# Editing a minibinder against a Burkholderiaceae cupin

The target was a cupin from the Burkholderiaceae, possibly one domain of a larger protein. Its binding site consisted mainly of a loop near the N-terminus and a short stretch near the C-terminus.

Target sequence: MCECPLCNWEASTKIRPVDVKFLVNPEAPDGVQSANLIGNVKKTGFYVARFKLPAHAQQPAHTHPDDRTYTVISGTMYSGVGDKFDPEKLIELPPGSFYNMPKDMPHFSWTRQGEVIMQVTGHGPSGFAYCDPADDPRNKR

Starting minibinder, 65 residues: DYEIIKEELKKLQEKGYQFDAEMLLDYVQDPDDINSAINALKQIEKQMDNEEDRKTILEIIKMLQ

The predicted pose of the binder on its target:
């Protein structure tokens, strides 16, 4: 039988938007919260998570150790590829937009006017590696 | 010390602040993750209007630094 994570689920999971519990994410930029819908981004295995990014917030260039997909659930995200934030490289992604970020691909984003909720899938353990150490919130005391 | 931090974070989580105490304690236990724990604690402190709860968070941060 297939080894895909979807073949071994024991039960159906249903979560309404109001019931998504966004919590502080220790590795994320200031104000970014997350919620695990399936699995856990810090654990081995397939995960589906949502990220809530505040309005007027830039996410500095970073990578993830796993391949990720992104769907814009609400708000408009601006995303670009590169190892340094560059507003000239941002692409506007309104609600319903989809994109992926391969493992270790540097990228950055900006919420501009409003809060953004993203849905993210990948295979954990995941994490954040910031391209410039000075941008890492874990290095700011 | 870890047991003090654990008890205080569980109490704060029960009050409805937006964090997962068990997850945060995993960061506290690993020396390589202390800065992630401090980052999270600062974010939690910003949620708080209650002065006693803010003081608790600030004391925990001091213990980790």

The target loop offered the nonpolar Val24 and Pro26, the acidic Glu27 and Asp30, and backbone groups available for hydrogen bonding. Pro137 and Arg138 of the target lay alongside. The starting binder met this surface chiefly with helix 3, supported by helix 2 and the loop before it.

Every structure and every statement about binding here came from computation, not from experiment. Each mutant was made from, and compared with, the best design so far, called the incumbent.

## 1. A40I and Q43E

In binder helix 3, Ala40 rested on target Pro26, while Gln43 touched target Val24 and hydrogen-bonded to Asp30 and the Gly31 backbone. The mutant was a poorer predicted binder and could not be placed reliably on the target. Isoleucine may have crowded the proline, or glutamate may have been repelled by Asp30, but the two effects could not be separated.

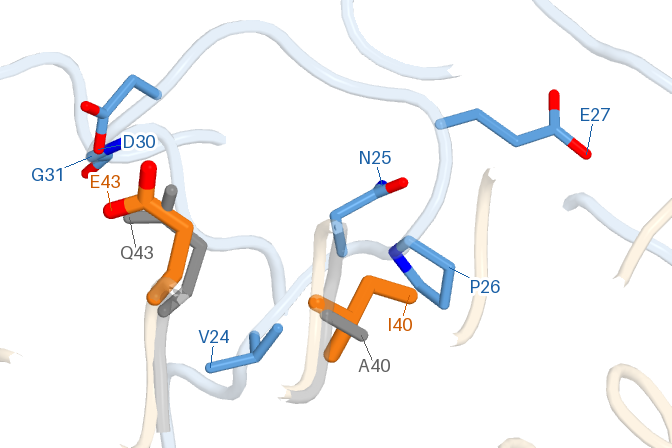
A40I and Q43E overlaid on the earlier pose near target Val24, Pro26 and Asp30, with old side chains gray, new ones orange and target residues blue. Dashes in these pictures mark polar contacts in a single prediction; the text goes by what most predictions agree on, which may be fewer bonds.

## 2. M23E and A40G

The binder's Met23, in helix 2, and Ala40 both lay against target Pro26. Together these edits were expected to help, and the mutant became the incumbent. Glu23 kept the proline contact, while Gly40 only grazed target Val24 and Pro26. Binder Leu24 now reached Pro26, and binder Asn39 reached target Arg138. Removing a methyl group perhaps let the helices settle around the loop, although neither edit was tested alone.

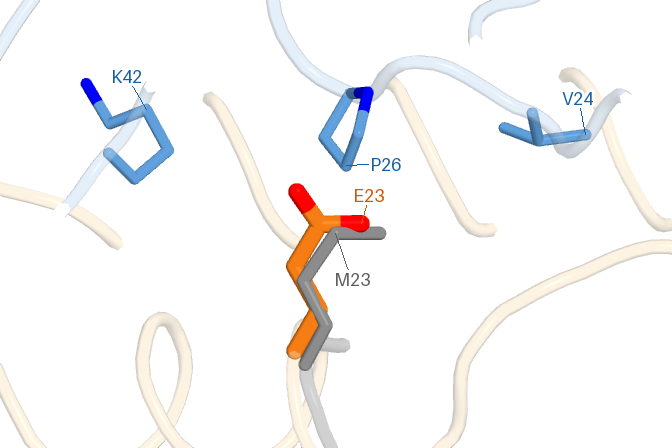
M23E beside target Val24, Pro26 and Lys42.

## 3. N39R and K42G

Binder Asn39 hydrogen-bonded to the target backbone at Pro26 and Ala28 and touched Pro137 and Arg138. One helical turn along, binder Lys42 bonded to the backbone of target Lys140 and Arg141. The result was a far poorer predicted binder, with no dependable pose. Arginine may have been too long for its space, while glycine removed a hydrogen-bond donor side chain and could have loosened the helix.

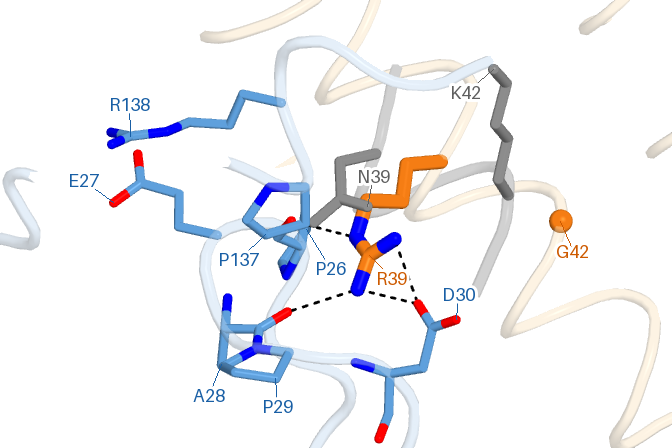
N39R and K42G with target Pro26, Ala28, Pro137 and Arg138.

## 4. S36N and Q65F

Ser36 in binder helix 3 leaned on target Arg138, and the binder's terminal Gln65 brushed target Arg141. This pair was expected to hurt. Asn36 kept its contact, Phe65 lay against Arg141, and binder Asn35 gained a hydrogen bond to the Arg138 backbone. However, binder Tyr27 lost its packing with target Glu27, as did binder Asn39 with Arg138. Those central losses may have outweighed the gains.

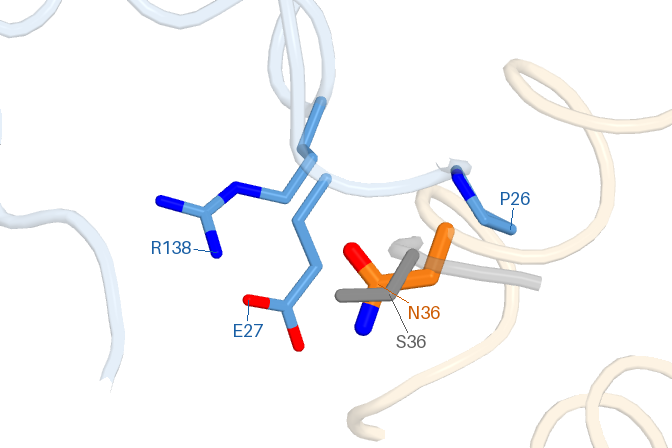
S36N near target Pro26, Glu27 and Arg138.

## 5. F19E and G40V

Both binder residues made only glancing contacts: Phe19, in a loop, with target Leu23 and Val24, and Gly40 with Val24 and Pro26. Predicted binding was much poorer, and no credible complex emerged. Valine, branched close to the backbone like isoleucine, may not have fitted at position 40. Trading an aromatic ring for a charge beside nonpolar residues could also have been costly.

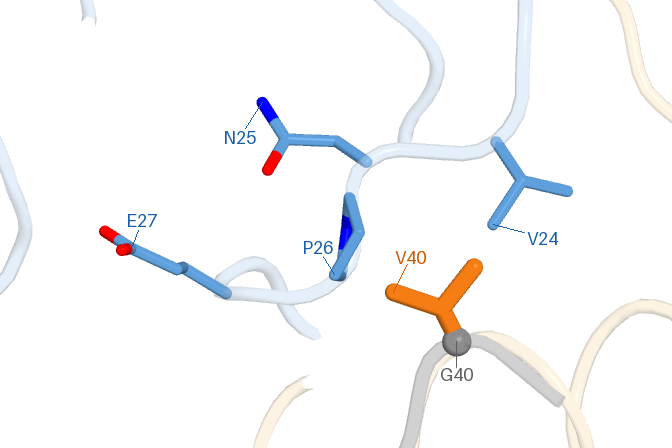
G40V overlaid on the earlier pose beside target Val24 and Pro26.

## 6. N39H

This single edit replaced binder Asn39, which linked the target backbone at Pro26 and Ala28 with Pro137 and Arg138. It gave a far better predicted binder and was carried forward.

His39 kept the Ala28 hydrogen bond, gave up the one to Pro26, and nestled against target Pro26, Asp30, Pro137 and Arg138. Its flat, polar ring probably filled the space between the two target segments while still satisfying the backbone. Binder Phe19 also gained packing with target Val24, although binder Leu24, Gln43 and Ile44 lost theirs with Pro26, Asp30 and Val24, respectively.

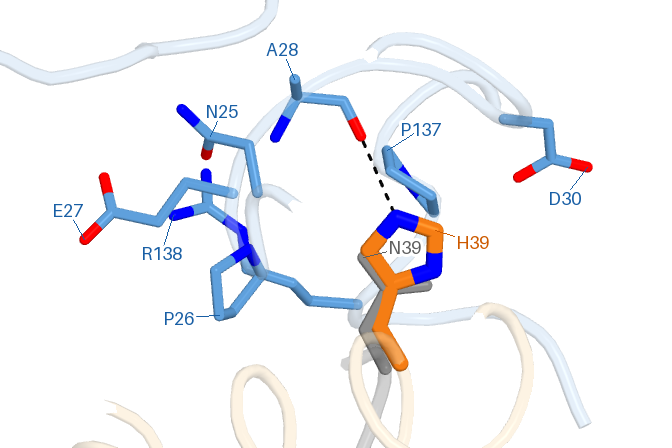
N39H among target Pro26, Ala28, Asp30, Pro137 and Arg138.

## 7. Y27K and H39V

Tyr27, in binder helix 2, covered target Pro26 and Glu27 and hydrogen-bonded to the latter, while His39 bridged the two target segments. Replacing both was expected to hurt badly, and the binder's placement became uncertain. Valine lacked histidine's reach and its side-chain hydrogen bonding. Lysine complemented Glu27 in charge, but was probably a weak substitute for a ring against proline.

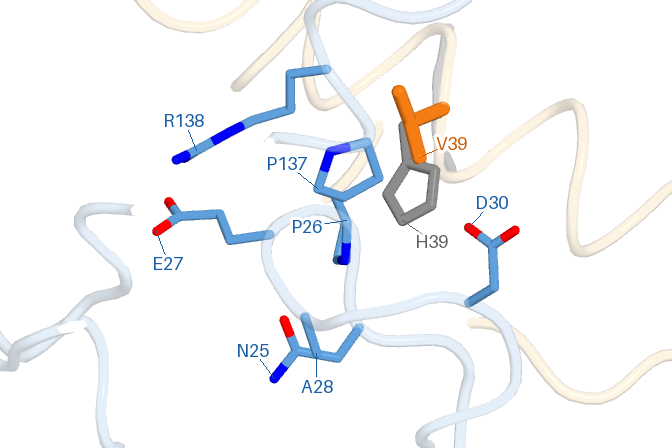
H39V overlaid on the earlier pose near target Pro26, Ala28 and Pro137.

## 8. Y27Q

Here binder Tyr27, the partner of target Pro26 and Glu27, was changed alone. Glutamine made a poorer predicted binder. It still touched Pro26 but lost both the packing and the hydrogen bond with Glu27, the likely cause. Binder Phe19 and His39 also slipped off target Val24 and Arg138, respectively. A new salt bridge from binder Glu23 to target Lys42, and binder Ile44's return to Val24, did not compensate.

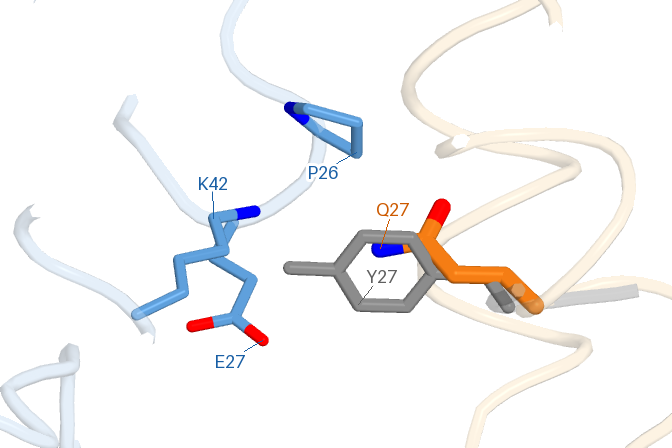
Y27Q with target Pro26, Glu27 and Lys42.

## 9. Y27H and H39F

These edits exchanged one ring for another at binder Tyr27 and His39, which hydrogen-bonded to target Glu27 and the Ala28 backbone, respectively. The mutant was a much poorer predicted binder and had no well-defined pose. Phenylalanine's ring could not supply the Ala28 bond, and histidine may have been too short to reach Glu27. Aromatic character alone seemed insufficient for at least one position.

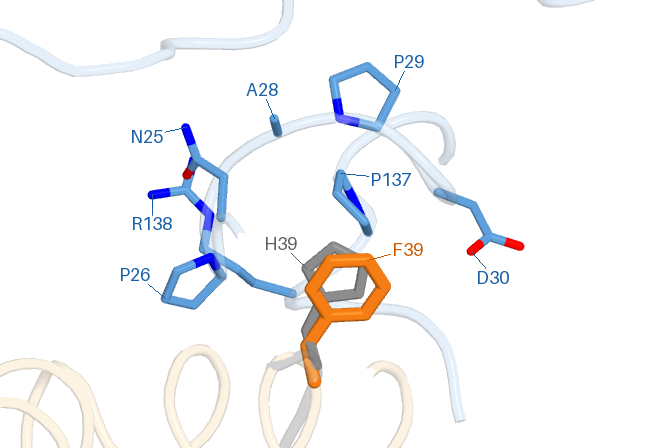
H39F near target Pro26, Ala28, Asp30 and Pro137.

## 10. Q18I

Gln18, in the binder loop, formed a backbone-to-backbone hydrogen bond with target Val24. The edit was expected to hurt. That bond survived, so the contacts did not explain the result. One possibility was that a branched, nonpolar side chain suited the loop's shape or surroundings less well.

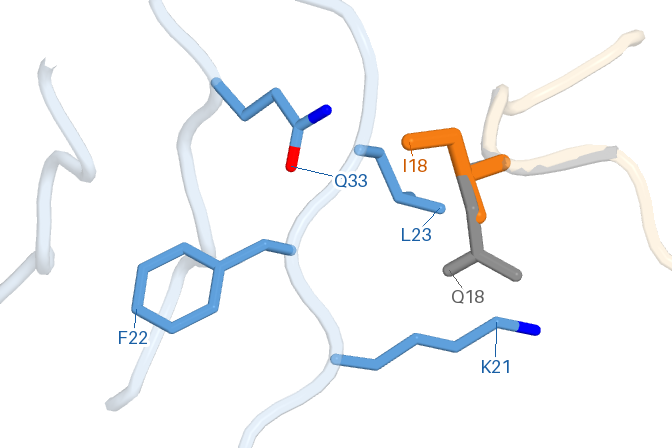
Q18I beside target Phe22, Leu23 and Gln33.

## 11. Y27W

Binder Tyr27, which sat over target Pro26 and bonded to Glu27, received a larger ring. A far poorer predicted binder resulted. Tryptophan touched target Pro26, Glu27 and also Lys42, but made no hydrogen bond to Glu27. As with glutamine, the loss of that bond suggested that tyrosine's precisely placed hydroxyl mattered.

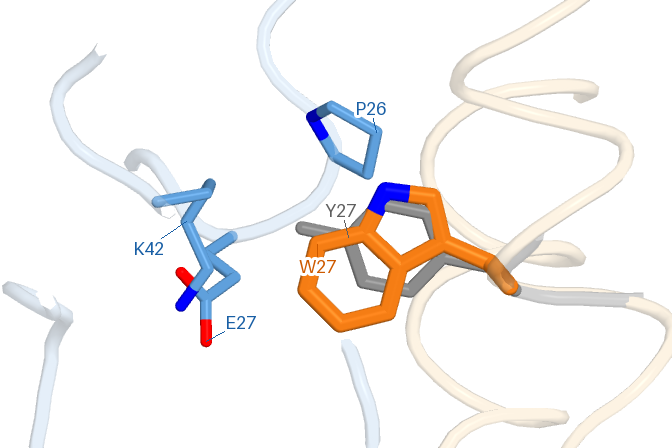
Y27W with target Pro26, Glu27 and Lys42.

## 12. E23V and Y27K

Glu23 and Tyr27 in binder helix 2 both contacted target Pro26, and the tyrosine also held Glu27. The combination was expected to hurt greatly, leaving no trustworthy pose. Both mutants containing Y27K had now behaved this way, consistent with a need for tyrosine, though each carried another edit.

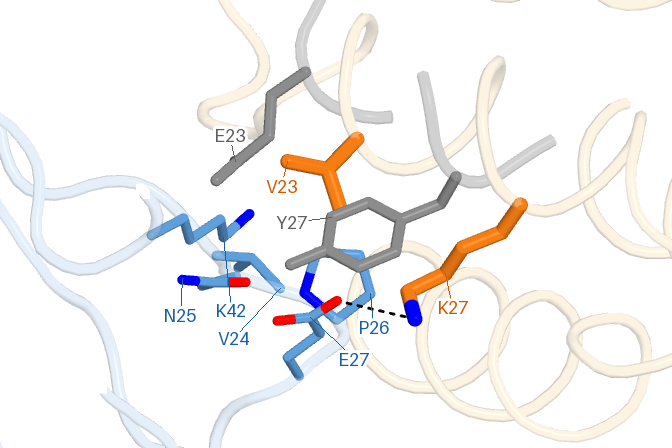
E23V and Y27K near target Pro26, Glu27 and Lys42.

## 13. E52D

Glu52, in binder helix 4, had no persistent contact with the target. Predicted binding was essentially unchanged, and the incumbent stayed. Aspartate made no lasting contact either, so shortening this side chain while keeping its charge probably left the interface undisturbed.

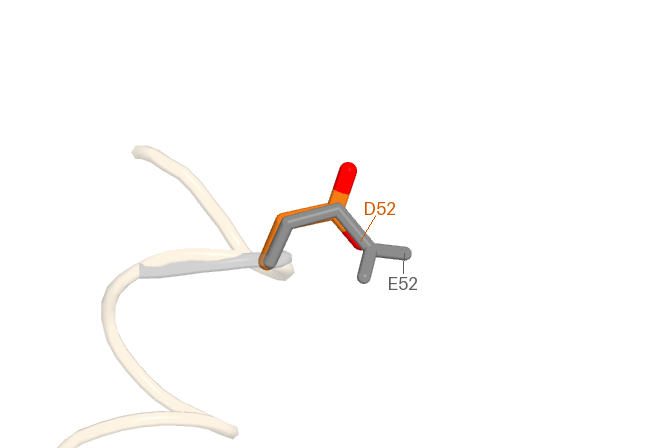
E52D, with no target residue near enough to be drawn.

## 14. K46Y

Lys46, in binder helix 3, formed a salt bridge with target Asp30. With tyrosine there, the design was a poorer predicted binder. The new side chain found no stable partner, although binder Ile44 regained target Val24. Losing the charge pair was the simplest explanation, since a neutral ring could not replace lysine's attraction to a carboxylate.

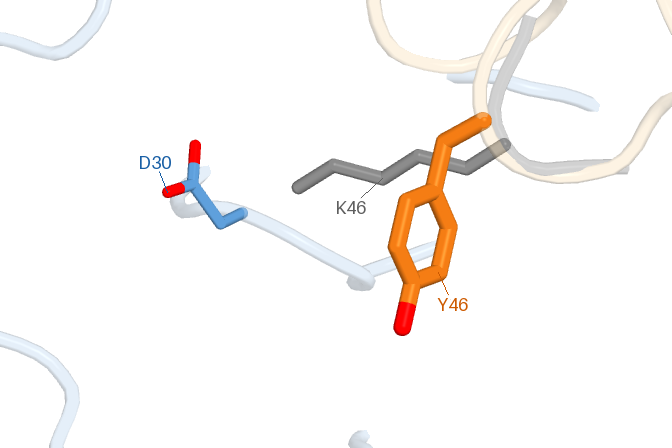
K46Y and target Asp30.

## 15. S36T and G40V

Binder Ser36 touched target Arg138, and Gly40 skimmed target Val24 and Pro26. Enlarging both was expected to hurt severely, and the model found no convincing arrangement. This echoed the earlier G40V mutant and again suggested crowding at position 40, though threonine may have contributed.

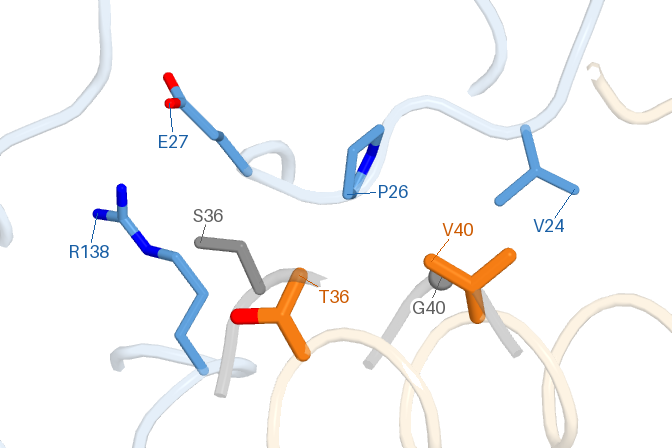
S36T and G40V near target Val24, Pro26 and Arg138.

## 16. Y27W and Q43E

Binder Tyr27 engaged target Pro26 and Glu27, while Gln43 touched target Val24 and bonded to the Gly31 backbone. The mutant was a poorer predicted binder. Trp27 again lacked the Glu27 hydrogen bond. Glu43 kept glutamine's contacts but also lay against the like-charged target Asp30. Binder His39 exchanged its Ala28 bond for bonds to Asp30 and the Pro26 backbone, losing its packing with both.

The setback was smaller than with Y27W alone, so Q43E may have softened it through this rearrangement, despite the neighboring negative charges.

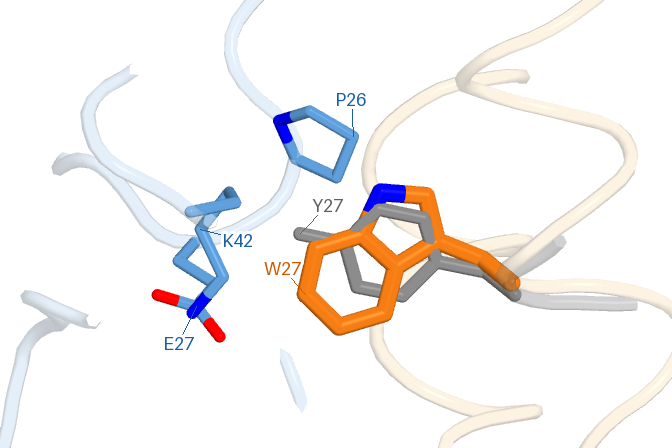
Y27W beside target Pro26, Glu27 and Lys42.

## 17. Q18L and G40T

The backbone of binder Gln18 paired with that of target Val24, and Gly40 lay lightly against Val24 and Pro26. These edits produced a far poorer predicted binder whose position was unresolved. Threonine, shaped much like valine, plausibly crowded the target loop. Leucine could have shared the blame, given the result for Q18I.

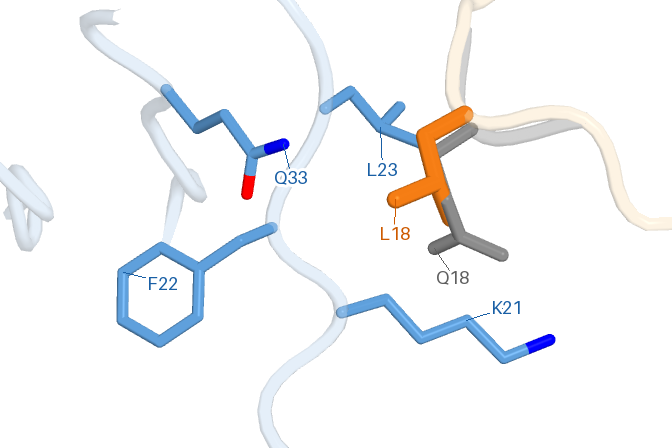
Q18L near target Phe22, Leu23 and Gln33.

## 18. D1S and K42R

The binder's Asp1 made no regular target contact, whereas its Lys42 bonded to the backbone of target Lys140 and Arg141. The pair was expected to help, and this mutant became the incumbent. Ser1 stayed off the interface, Arg42 kept only the Lys140 bond, and binder Ile44 regained target Val24. Arginine's broad guanidinium group may have suited that backbone better, but the contacts gave no clear explanation and neither edit was isolated.

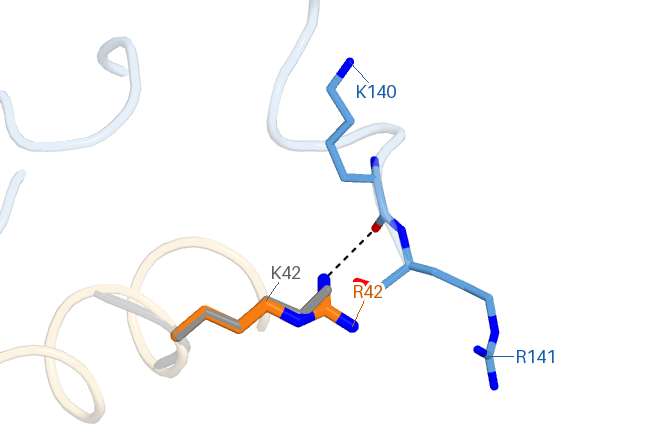
K42R with target Lys140 and Arg141.

## 19. E14A and D26E

Neither Glu14 in binder helix 1 nor Asp26 in helix 2 consistently touched the target. The mutant was about as good a predicted binder as the incumbent, which was retained. Ala14 remained out of contact, while the longer Glu26 formed a salt bridge with target Lys43. A peripheral charge pair may have added little because water competed for both partners.

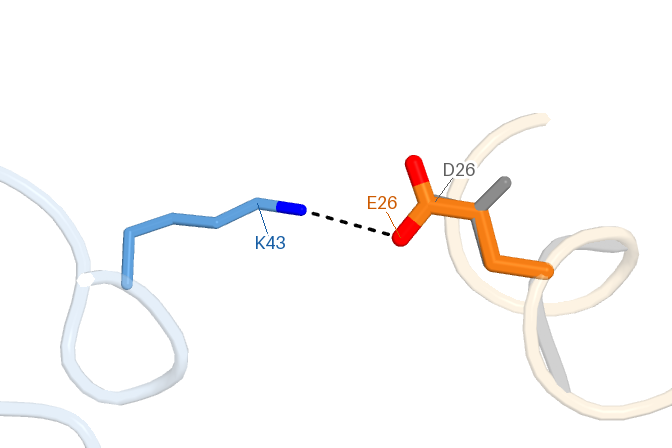
D26E and target Lys43.

## The best design and what this target wanted

Mutant 18 was the best design overall. It carried D1S, M23E, N39H, A40G and K42R, had a confidently modelled interface, and was a far better predicted binder than the start.

Final sequence: SYEIIKEELKKLQEKGYQFDAEELLDYVQDPDDINSAIHGLRQIEKQMDNEEDRKTILEIIKMLQ

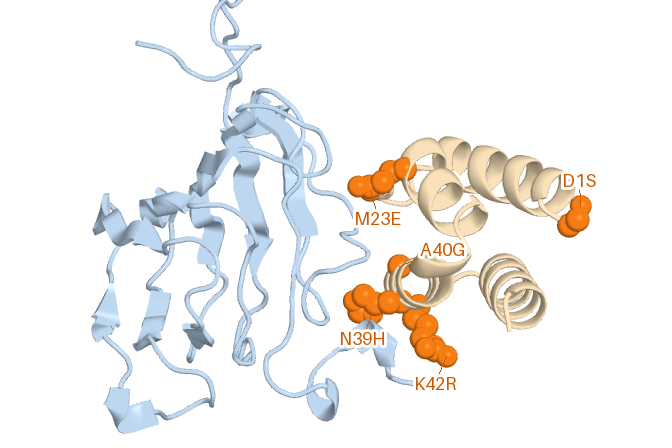
The whole final complex, with the target pale blue, the binder pale orange and side chains that differ from the start as orange spheres.

The predictions favored a binder that spanned both target segments and hydrogen-bonded to their backbones. The clearest gain came from histidine at binder position 39, a compact polar ring that lay between target Pro26 and Pro137 and bonded to Ala28. At position 27 they favored tyrosine, which combined packing on target Pro26 with a hydrogen bond to Glu27. Position 40 seemed to need minimal bulk, although that evidence came entirely from paired edits.

Around this center, the favored design kept Lys46 opposite target Asp30 and a long, basic side chain at position 42 for the target's Lys140 backbone. Binder Gln18 touched target Leu23 and paired backbones with Val24, around which binder Phe19, Gln43 and Ile44 gathered. Gln43 also bonded to target Gly31, while the binder's small, polar Asn35 and Ser36 rested on target Arg138.

The predictions argued against replacing binder Tyr27, giving up the Lys46 salt bridge, or making position 18 nonpolar. Mutants with branched residues at position 40, or with arginine, valine or phenylalanine at 39, also fared poorly, always alongside another edit. Mutants that added contacts at the rim brought no predicted gain, so fit and well-placed hydrogen bonds at the center appeared to matter most.